Scientist: The target is a BON domain-containing protein from Bacteriovorax.

Target sequence: MSERNIVIRSNEQVRKEIYKAVGEESGIDVHVHDGIVRLTGVVDTEESLDFIESTIRELPGVDDVENELTVKIVQ

Starting nanobody: QVQLQESGGGLVQAGGSLRLSCAASGGTISSYNMGWFRQAPGKEREFVAASRRSASITYYADSVRGRFTISRDNAKNTVYLEMNSLKPEDTAVYYCAAAPSRGGSLRRPENYDFWGQGTQVTVSS

Predicted complex (target, then binder):
């Protein structure tokens, strides 16, 4: 019989998975500490901001997201 | 321009429950990120809970996580804060706030443009 899977992910492993999921050219900075993900940077739309966070929240090893992304001001 | 009116505050004994309502007019809540903040006498206003326009994305202060729930009813254009297992430390004026789609942390009050007048919650021991 298999035991329960306990998966422990390092901060760097989680960070790499985040960039894989959202795209490394996204222009966001990702900091990970003990399952808490902090996002900074500028995105084009609120829809992108929401999508990025919802995508990250689904990843293993992510317990919470501190979303500090801002939406580009267009004149 | 959206206007917000809180209701549902009152006096409750420790361990009790309350549900706060924040009715919006002049705009639809589906277009805003929504937050709840509170301020006790002699203290700074503190973050309680927030909901991005996508209601599946919510945030809670550590002090209320597991006890409070933010939710929306788009048909009634109303945001709720369901408060369970209330403690005397939860005594405060509770404010509803709305932020347009600019981004930024929903935990910071300076990122919200529209505020209600507040509703008093008092938790007796």
């Amino acid at each position: 019989m298999s035991e329960r899977n306990i998966v422990i992910r390092s901060n760097e492993q989680v960070r790499k998975e985040i960039y894989k999921a959202v795209g490394e050219e996204s222009g966001i900075d990702v900091h990970v500490h003990d399952g808490i993900v902090r996002l900074t940077g500028v995105v084009d739309t609120e829809e992108s901001l929401d999508f990025i966070e919802s995508t990250i929240r689904e990843l293993p090893g992510v317990d919470d997201v501190e979303n500090e992304l801002t939406v580009k001001i267009v004149q | 321009q959206v206007q917000l009116q809180e209701s549902g505050g009152g006096l409750v004994q420790a361990g009790g429950s309350l549900r706060l309502s924040c009715a919006a007019s002049g705009g639809t809540i589906s277009s805003y990120n929504m937050g709840w903040f509170r301020q006790a006498p002699g203290k700074e206003r503190e973050f309680v809970a927030a909901s991005r326009r996508s209601a599946s994305i919510t945030y809670y202060a550590d002090s209320v996580r597991g006890r409070f729930t933010i939710s929306r009813d788009n048909a009634k254009n109303t945001v709720y804060l369901e408060m369970n297992s209330l403690k005397p430390e939860d005594t405060a004026v509770y404010y509803c706030a709305a932020a347009p789609s600019r981004g930024g942390s929903l935990r910071r009050p300076e990122n919200y443009d529209f505020w209600g007048q507040g509703t008093q919650v008092t938790v007796s021991s």

Colleague: However plausible, the structures and binding effects here are all computed, not measured.

Scientist: Numbering sequentially along each chain, how do the binder mutations S54I, A55G and A99S affect the thermodynamic favourability of binding?

Colleague: It is predicted to go up, so all three are kept. In the binder's CDR2 loop, Ser54 only grazes target Asp50, whereas Ile54 rests against target Glu46 and Glu47. Glutamate has a short hydrocarbon stem that a nonpolar side chain can cover, which may explain the gain. Binder Gly55 now brushes target Asp50, and position 99 makes no lasting contact. Binder Arg102 also gains packing against target Glu46 and Val71. No single mutation can take the credit.

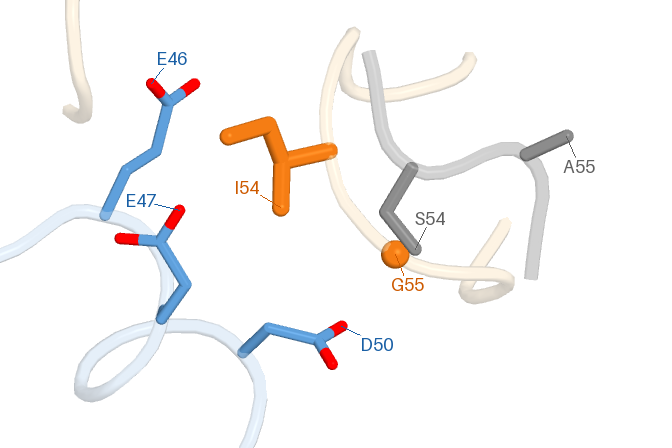
S54I and A55G near target Glu46, Glu47 and Asp50, with the old binder overlaid on the new pose, old side chains gray, new ones orange and target residues blue. These views use one predicted model apiece and draw its polar contacts as dashes; the text follows the consensus of the predictions, so the two can differ.

Scientist: Is P100A with S101R an upgrade over the best design so far?

Colleague: Yes, it's a predicted upgrade, and both carry forward. In the binder's CDR3, Ser101 lightly touches target Glu46, while Arg101 has no steady partner, and neither does proline or alanine at 100. Extra positive charge may suit this acidic surface, but direct contacts don't explain the gain.

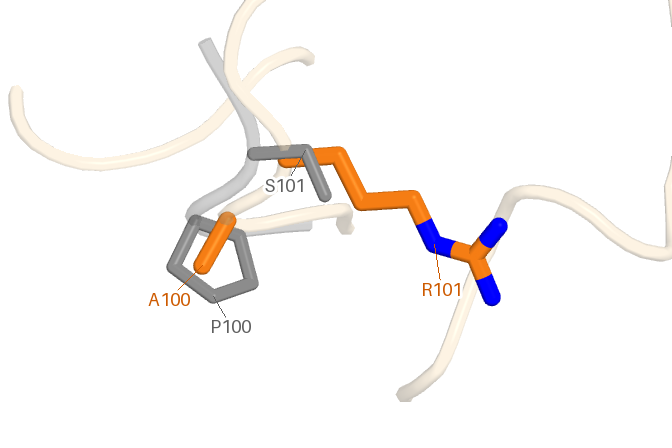
P100A and S101R, with no target residue near enough to draw.

Scientist: Do N33D and Y112F hurt binding?

Colleague: No, they are predicted to help, and both stay. Binder positions 33 in CDR1 and 112 in CDR3 have no stable target contact before or after, and binder Arg102 loses some packing against target Glu46. The contacts leave this improvement unexplained.

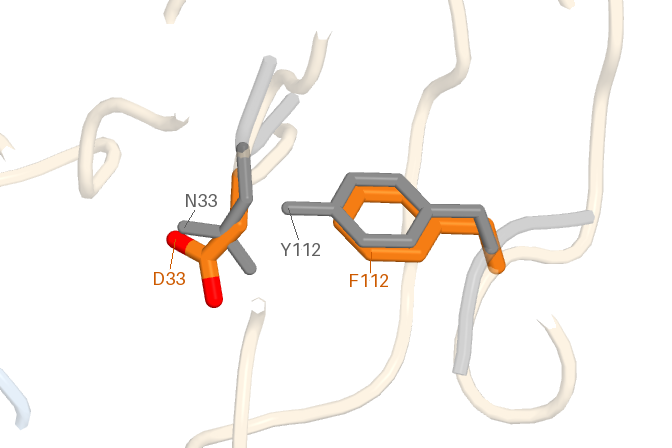
N33D and Y112F, with no target residue within drawing range.

Scientist: How would you categorise I54M with Y59F: affinity-enhancing, affinity-reducing or affinity-neutral?

Colleague: Strongly affinity-reducing in the prediction, so the pair is dropped. Beforehand, binder Ile54 lies against target Glu46 and Glu47, and Tyr59 in CDR2 both packs against and hydrogen-bonds to target Glu53. The variant cannot be placed reliably on the target. Phenylalanine lacks tyrosine's hydroxyl, so a lost hydrogen bond is a plausible cause, though the methionine could contribute.

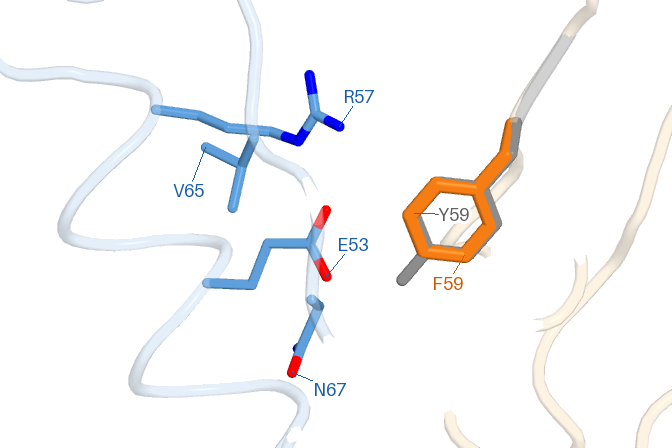
Y59F overlaid on the earlier pose, with target Glu53, Arg57, Val65 and Asn67.

Scientist: What happens to the favourability of binding with Y59F and G104E?

Colleague: The computed favourability falls sharply, and neither is kept. Binder Gly104, in CDR3, normally makes a backbone hydrogen bond with target Leu69, but no dependable binding pose emerges here. Glutamate adds bulk and negative charge near an acidic surface. With the binder's Tyr59 hydroxyl also gone, the effects can't be separated.

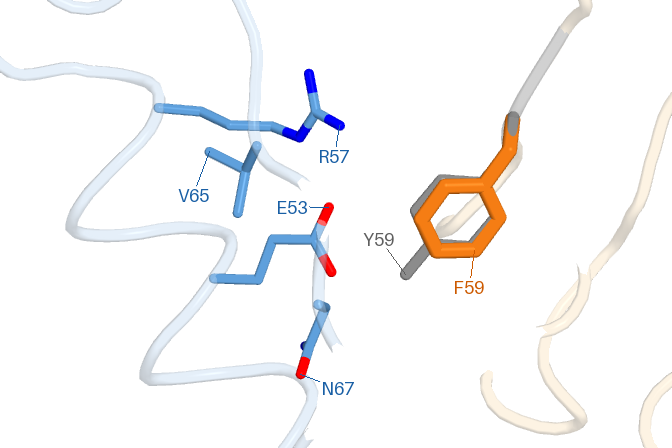
Y59F from this variant, placed on the earlier pose beside target Glu53, Arg57, Val65 and Asn67.

Scientist: Is I54L an upgrade over the best design so far?

Colleague: Yes, it's modelled as an upgrade and is retained. Binder Leu54 covers target Glu46 and Glu47, as isoleucine does. Meanwhile, binder Ile57 shifts from target Glu53 and Ser54 to Asp50, and the binder's framework Arg65 loses its salt bridge to target Asp64. Leucine branches farther from the backbone, which may let CDR2 sit more comfortably on this helix.

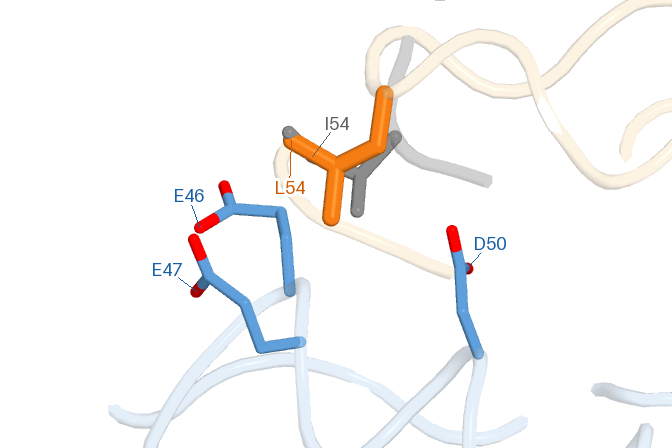
I54L beside target Glu46, Glu47 and Asp50.

Scientist: Does combining L54I, Y59F and G103S hurt binding?

Colleague: Yes, predicted binding suffers badly, and all three are discarded. The round reverses the gain from binder Leu54, removes the hydroxyl facing target Glu53, and adds a side chain at binder Gly103, which skims target Leu69, Thr70 and Leu49. The resulting pose is uncertain. Y59F is a recurring suspect, but always in company.

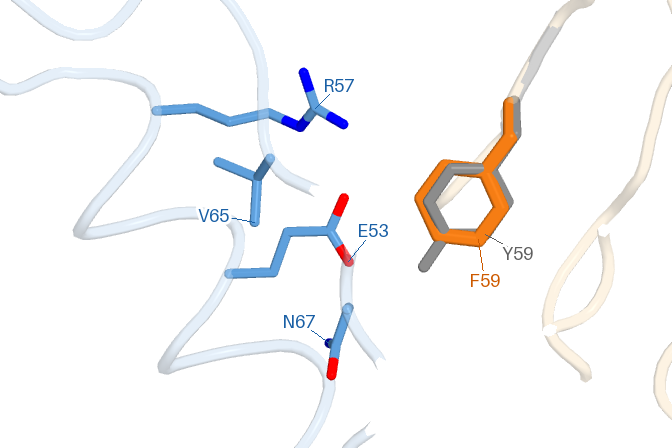
Y59F superimposed on the earlier pose, near target Glu53, Arg57, Val65 and Asn67.

Scientist: Is G103L alone enhancing, reducing or neutral for affinity?

Colleague: It greatly reduces predicted affinity, so glycine stays. Binder Gly103 lies just against target Leu49, Leu69 and Thr70, and with leucine there is no convincing pose. Those hydrophobic neighbours might look inviting, but there may be no room for a side chain, or CDR3 may need a bend that glycine makes easily.

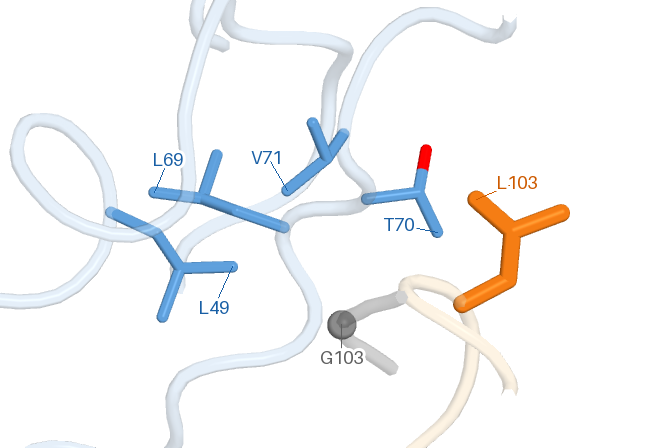
G103L overlaid on the earlier pose, with target Leu49, Leu69, Thr70 and Val71.

Scientist: How do R53K and I57F affect the favourability of binding?

Colleague: It is predicted to drop steeply, so both CDR2 mutations are rejected. Binder Arg53 packs against target Glu46, and Lys53 forms a salt bridge there instead. Binder Ile57 rests on target Asp50, while Phe57 also reaches target Glu53, Ser54 and Arg57. Even binder Arg65 regains its bridge to target Asp64. These contacts don't account for the loss, a reminder that a busier interface need not be better.

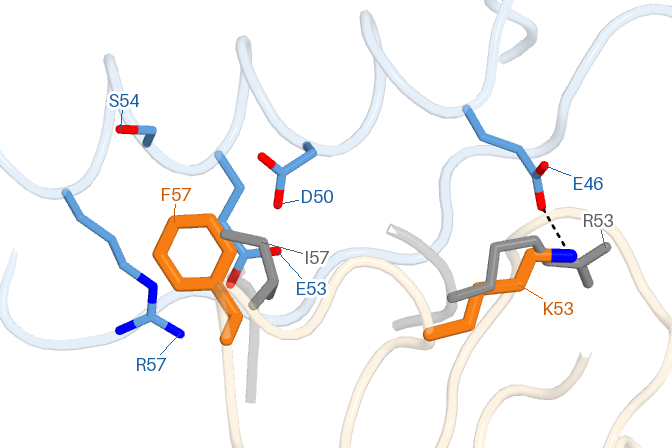
I57F and R53K with target Glu46, Asp50, Glu53, Ser54 and Arg57.

Scientist: Are S105R and R108H an upgrade?

Colleague: No, they are a predicted sideways move and aren't adopted. In CDR3, Ser105 leans on target Glu68, and Arg105 keeps that contact while adding a salt bridge. Binder position 108 has no steady partner either way. Binder Arg107 gains bonds to target Asp64 and Val65 but approaches the positive target Arg57, so gains and costs may cancel.

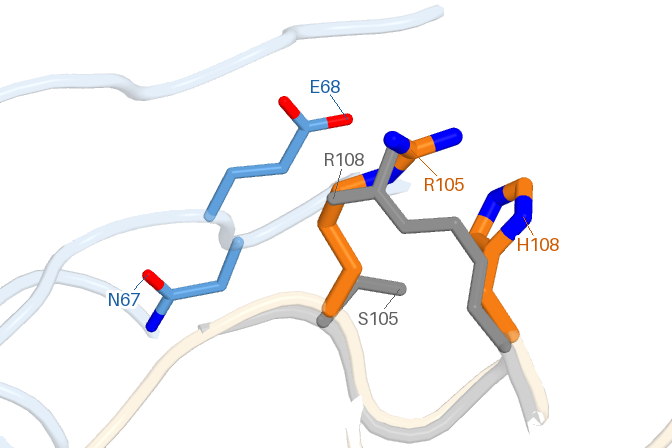
S105R and R108H, with target Asn67 and Glu68.

Scientist: Do L54S and P109L hurt binding?

Colleague: Yes, modelled binding is weaker, and neither carries forward. Binder Ser54 hydrogen-bonds to target Asp50 but gives up leucine's packing against Glu46 and Glu47. Position 109 in CDR3 makes no lasting contact as proline or leucine. The lost packing seems the likelier cause, although this round cannot isolate it.

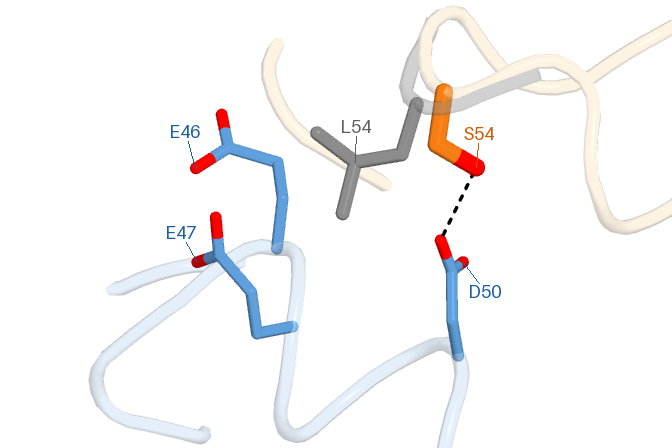
L54S beside target Glu46, Glu47 and Asp50.

Scientist: Which affinity category does S105E fall into?

Colleague: Affinity-neutral, by prediction, so serine remains. Binder Ser105's packing against target Glu68 gives way to two negative charges side by side, and binder Arg107 gains the same contacts as with S105R and R108H. Since either charge is tolerated at 105, water may be screening the interaction.

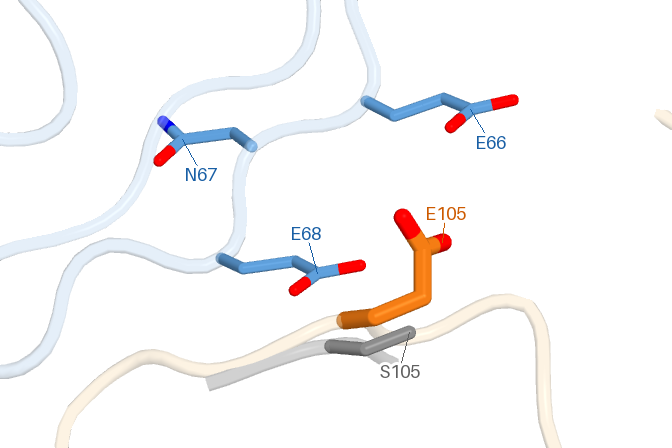
S105E near target Glu66, Asn67 and Glu68.

Scientist: How does L54S by itself affect the favourability of binding?

Colleague: It goes down in the prediction, and leucine stays. Binder Ser54 again trades packing against target Glu46 and Glu47 for a hydrogen bond to Asp50. Binder Arg53 also loses its packing against target Glu46, while Arg102 gains some. So the loss doesn't require P109L. A surface hydrogen bond competes with water and is probably worth less here than leucine's nonpolar contact.

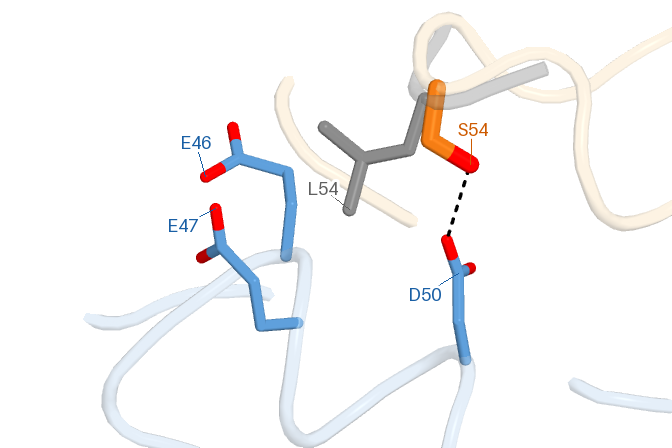
L54S alone, with target Glu46, Glu47 and Asp50.

Scientist: Do R52F, R102H and R108Y improve on the best design so far?

Colleague: No, they are a large predicted downgrade and are set aside. Binder Arg52, in CDR2, lies on target Leu49 and hydrogen-bonds to the backbone of Asn67. Binder Arg102 forms a salt bridge with target Glu46, and holds Val71 through packing and a backbone hydrogen bond. Binder Arg108 has no steady contact. The variant has no trustworthy pose, plausibly because rings at 52 and 102 can't reproduce arginine's reach and charge, but the blame can't be divided.

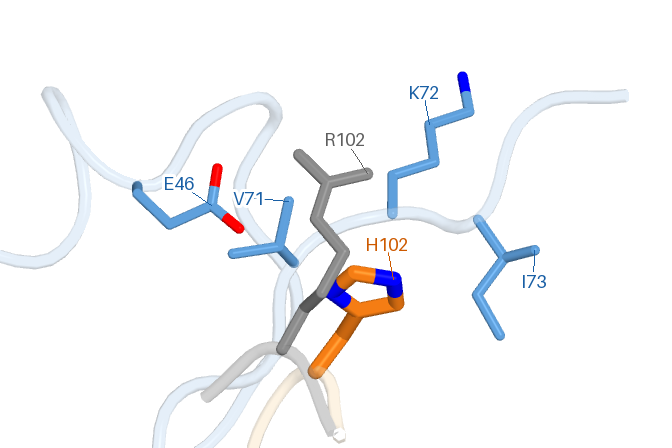
R102H overlaid on the earlier pose, with target Glu46, Val71, Lys72 and Ile73.

Scientist: Does G104P hurt binding?

Colleague: Yes, it is expected to hurt severely, so it isn't kept. Binder Gly104 pairs backbone to backbone with target Leu69, and the proline variant can't be positioned with confidence. Proline lacks the amide hydrogen and restricts the backbone, and either could spoil that pairing. The earlier G104E variant also fits a need for glycine here.

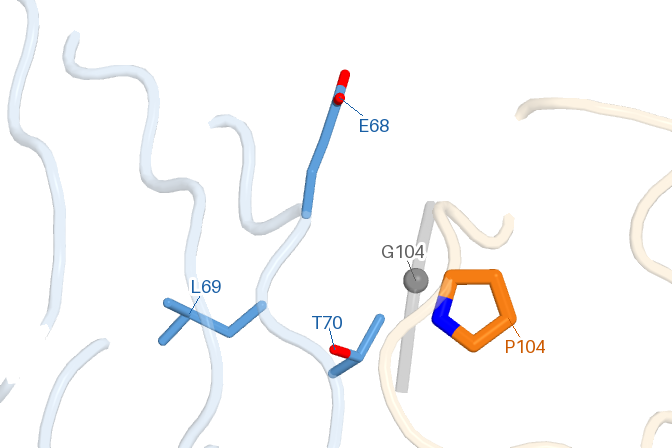
G104P placed on the earlier pose, beside target Glu68, Leu69 and Thr70.

Scientist: How would you categorise R52T?

Colleague: As strongly affinity-reducing in the model, so arginine stays. Binder Thr52 packs against and hydrogen-bonds to target Asp50, and binder Ser56 gains a hydrogen bond there too. But arginine's contacts with target Leu49 and Asn67 disappear. Threonine is probably too short to link the target's helix and strand, as arginine does with its long stem and hydrogen-bonding tip.

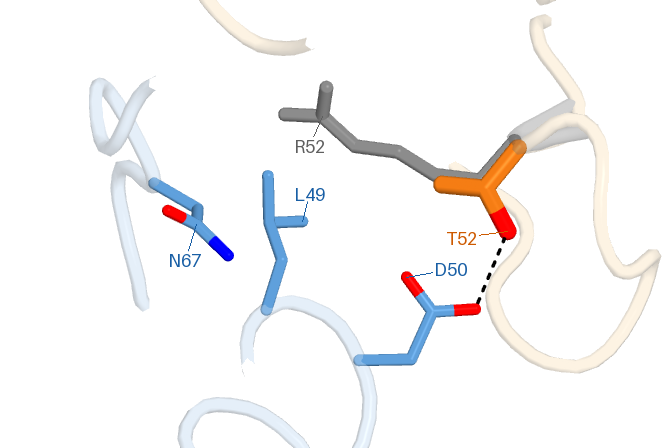
R52T with target Leu49, Asp50 and Asn67.

Scientist: What does S56V do to the favourability of binding?

Colleague: The computed favourability is essentially unaffected, and serine is retained. Either side chain at this CDR2 position only brushes target Asp50, so swapping a polar group for a nonpolar one probably has little to act on.

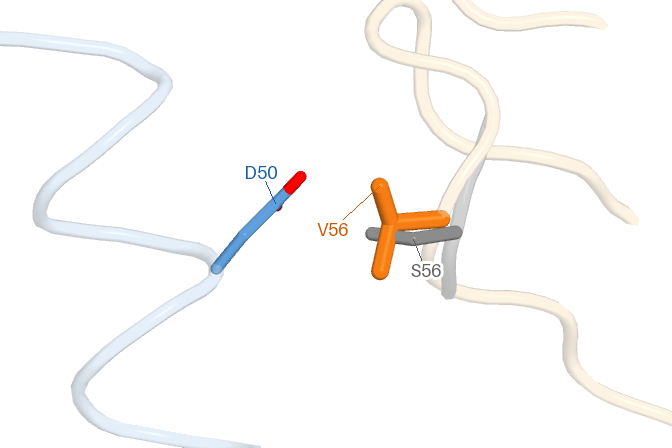
S56V beside target Asp50.

Scientist: Is the combination of R52Y, L54S and G103S an upgrade?

Colleague: No, it's a major predicted downgrade, and none is adopted. It replaces binder Arg52, which spans target Leu49 and Asn67, and binder Leu54, which covers target Glu46 and Glu47. It also enlarges binder Gly103 beside target Leu69. No reliable pose results. Each position has proved sensitive alone, so all three may contribute.

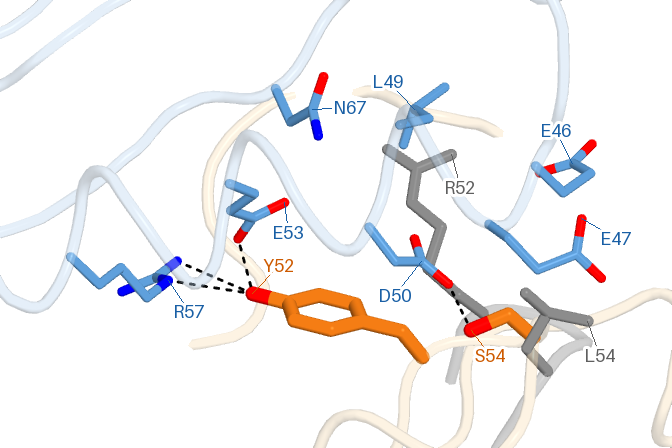
R52Y and L54S with target Glu46, Glu47, Leu49, Asp50, Glu53, Arg57 and Asn67.

Scientist: Does R102Y hurt binding?

Colleague: Yes, predicted binding weakens, so arginine remains. Binder Tyr102 preserves the backbone hydrogen bond and packing with target Val71, and also reaches Ile73. However, the salt bridge to target Glu46 is lost, and binder Asp33 now lies close to that like charge. The extra packing apparently doesn't repay the poorer charge balance.

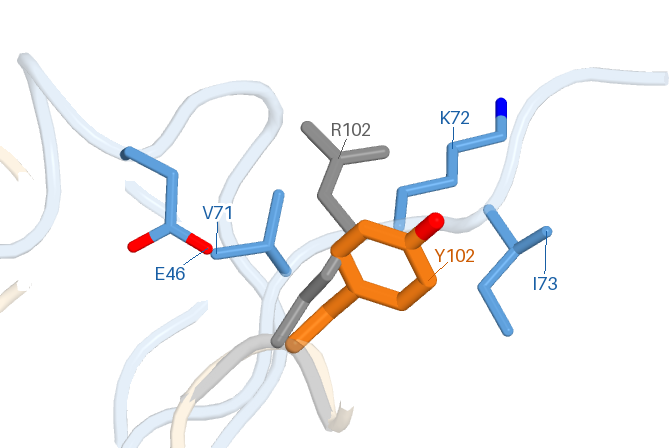
R102Y with target Glu46, Val71, Lys72 and Ile73.

Scientist: Which design is best overall?

Colleague: The one from the I54L round. Relative to the start, it carries N33D, S54L, A55G, A99S, P100A, S101R and Y112F. It is predicted to bind far better, with a confidently modelled interface.

Final sequence: QVQLQESGGGLVQAGGSLRLSCAASGGTISSYDMGWFRQAPGKEREFVAASRRLGSITYYADSVRGRFTISRDNAKNTVYLEMNSLKPEDTAVYYCAASARRGGSLRRPENFDFWGQGTQVTVSS

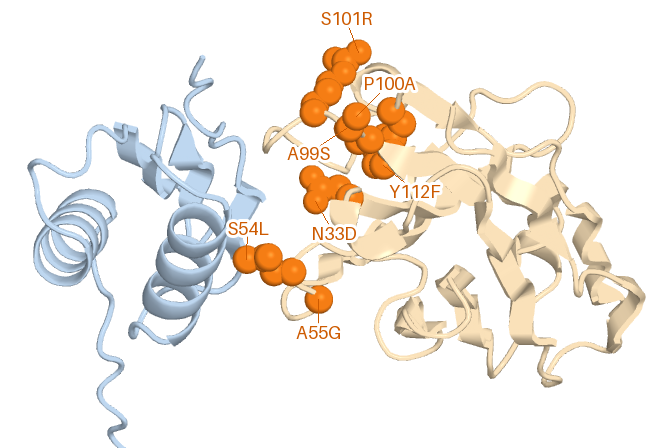
The whole final complex, with the target pale blue, the binder pale orange and side chains that differ from the start as orange spheres.

Scientist: What does this target want from a binder?

Colleague: The predictions favour CDR2 lying along the target's acidic helix while CDR3 pairs with the backbone at target Leu69 and Val71.

In CDR2, they favour a long hydrogen-bond donor, Arg52, reaching target Leu49 and Asn67. At binder position 54, leucine beats isoleucine and serine, suggesting that well-shaped nonpolar packing pays even against glutamates. Binder Tyr59, bonded to target Glu53, looks worth keeping, though its replacement is never tested alone. The same caution applies to binder Arg53 and Ile57.

In CDR3, they favour positive Arg102 opposite target Glu46, followed by glycines at 103 and 104. Binder position 105, like 56 in CDR2, tolerates the substitutions tried. Mutations without direct contacts can also help, for reasons that remain unclear.

They argue against shortening Arg52, neutralising Arg102, putting serine at 54, or making the binder's glycine pair bulky or rigid. An added salt bridge or a broader contact is not enough by itself to improve predicted binding.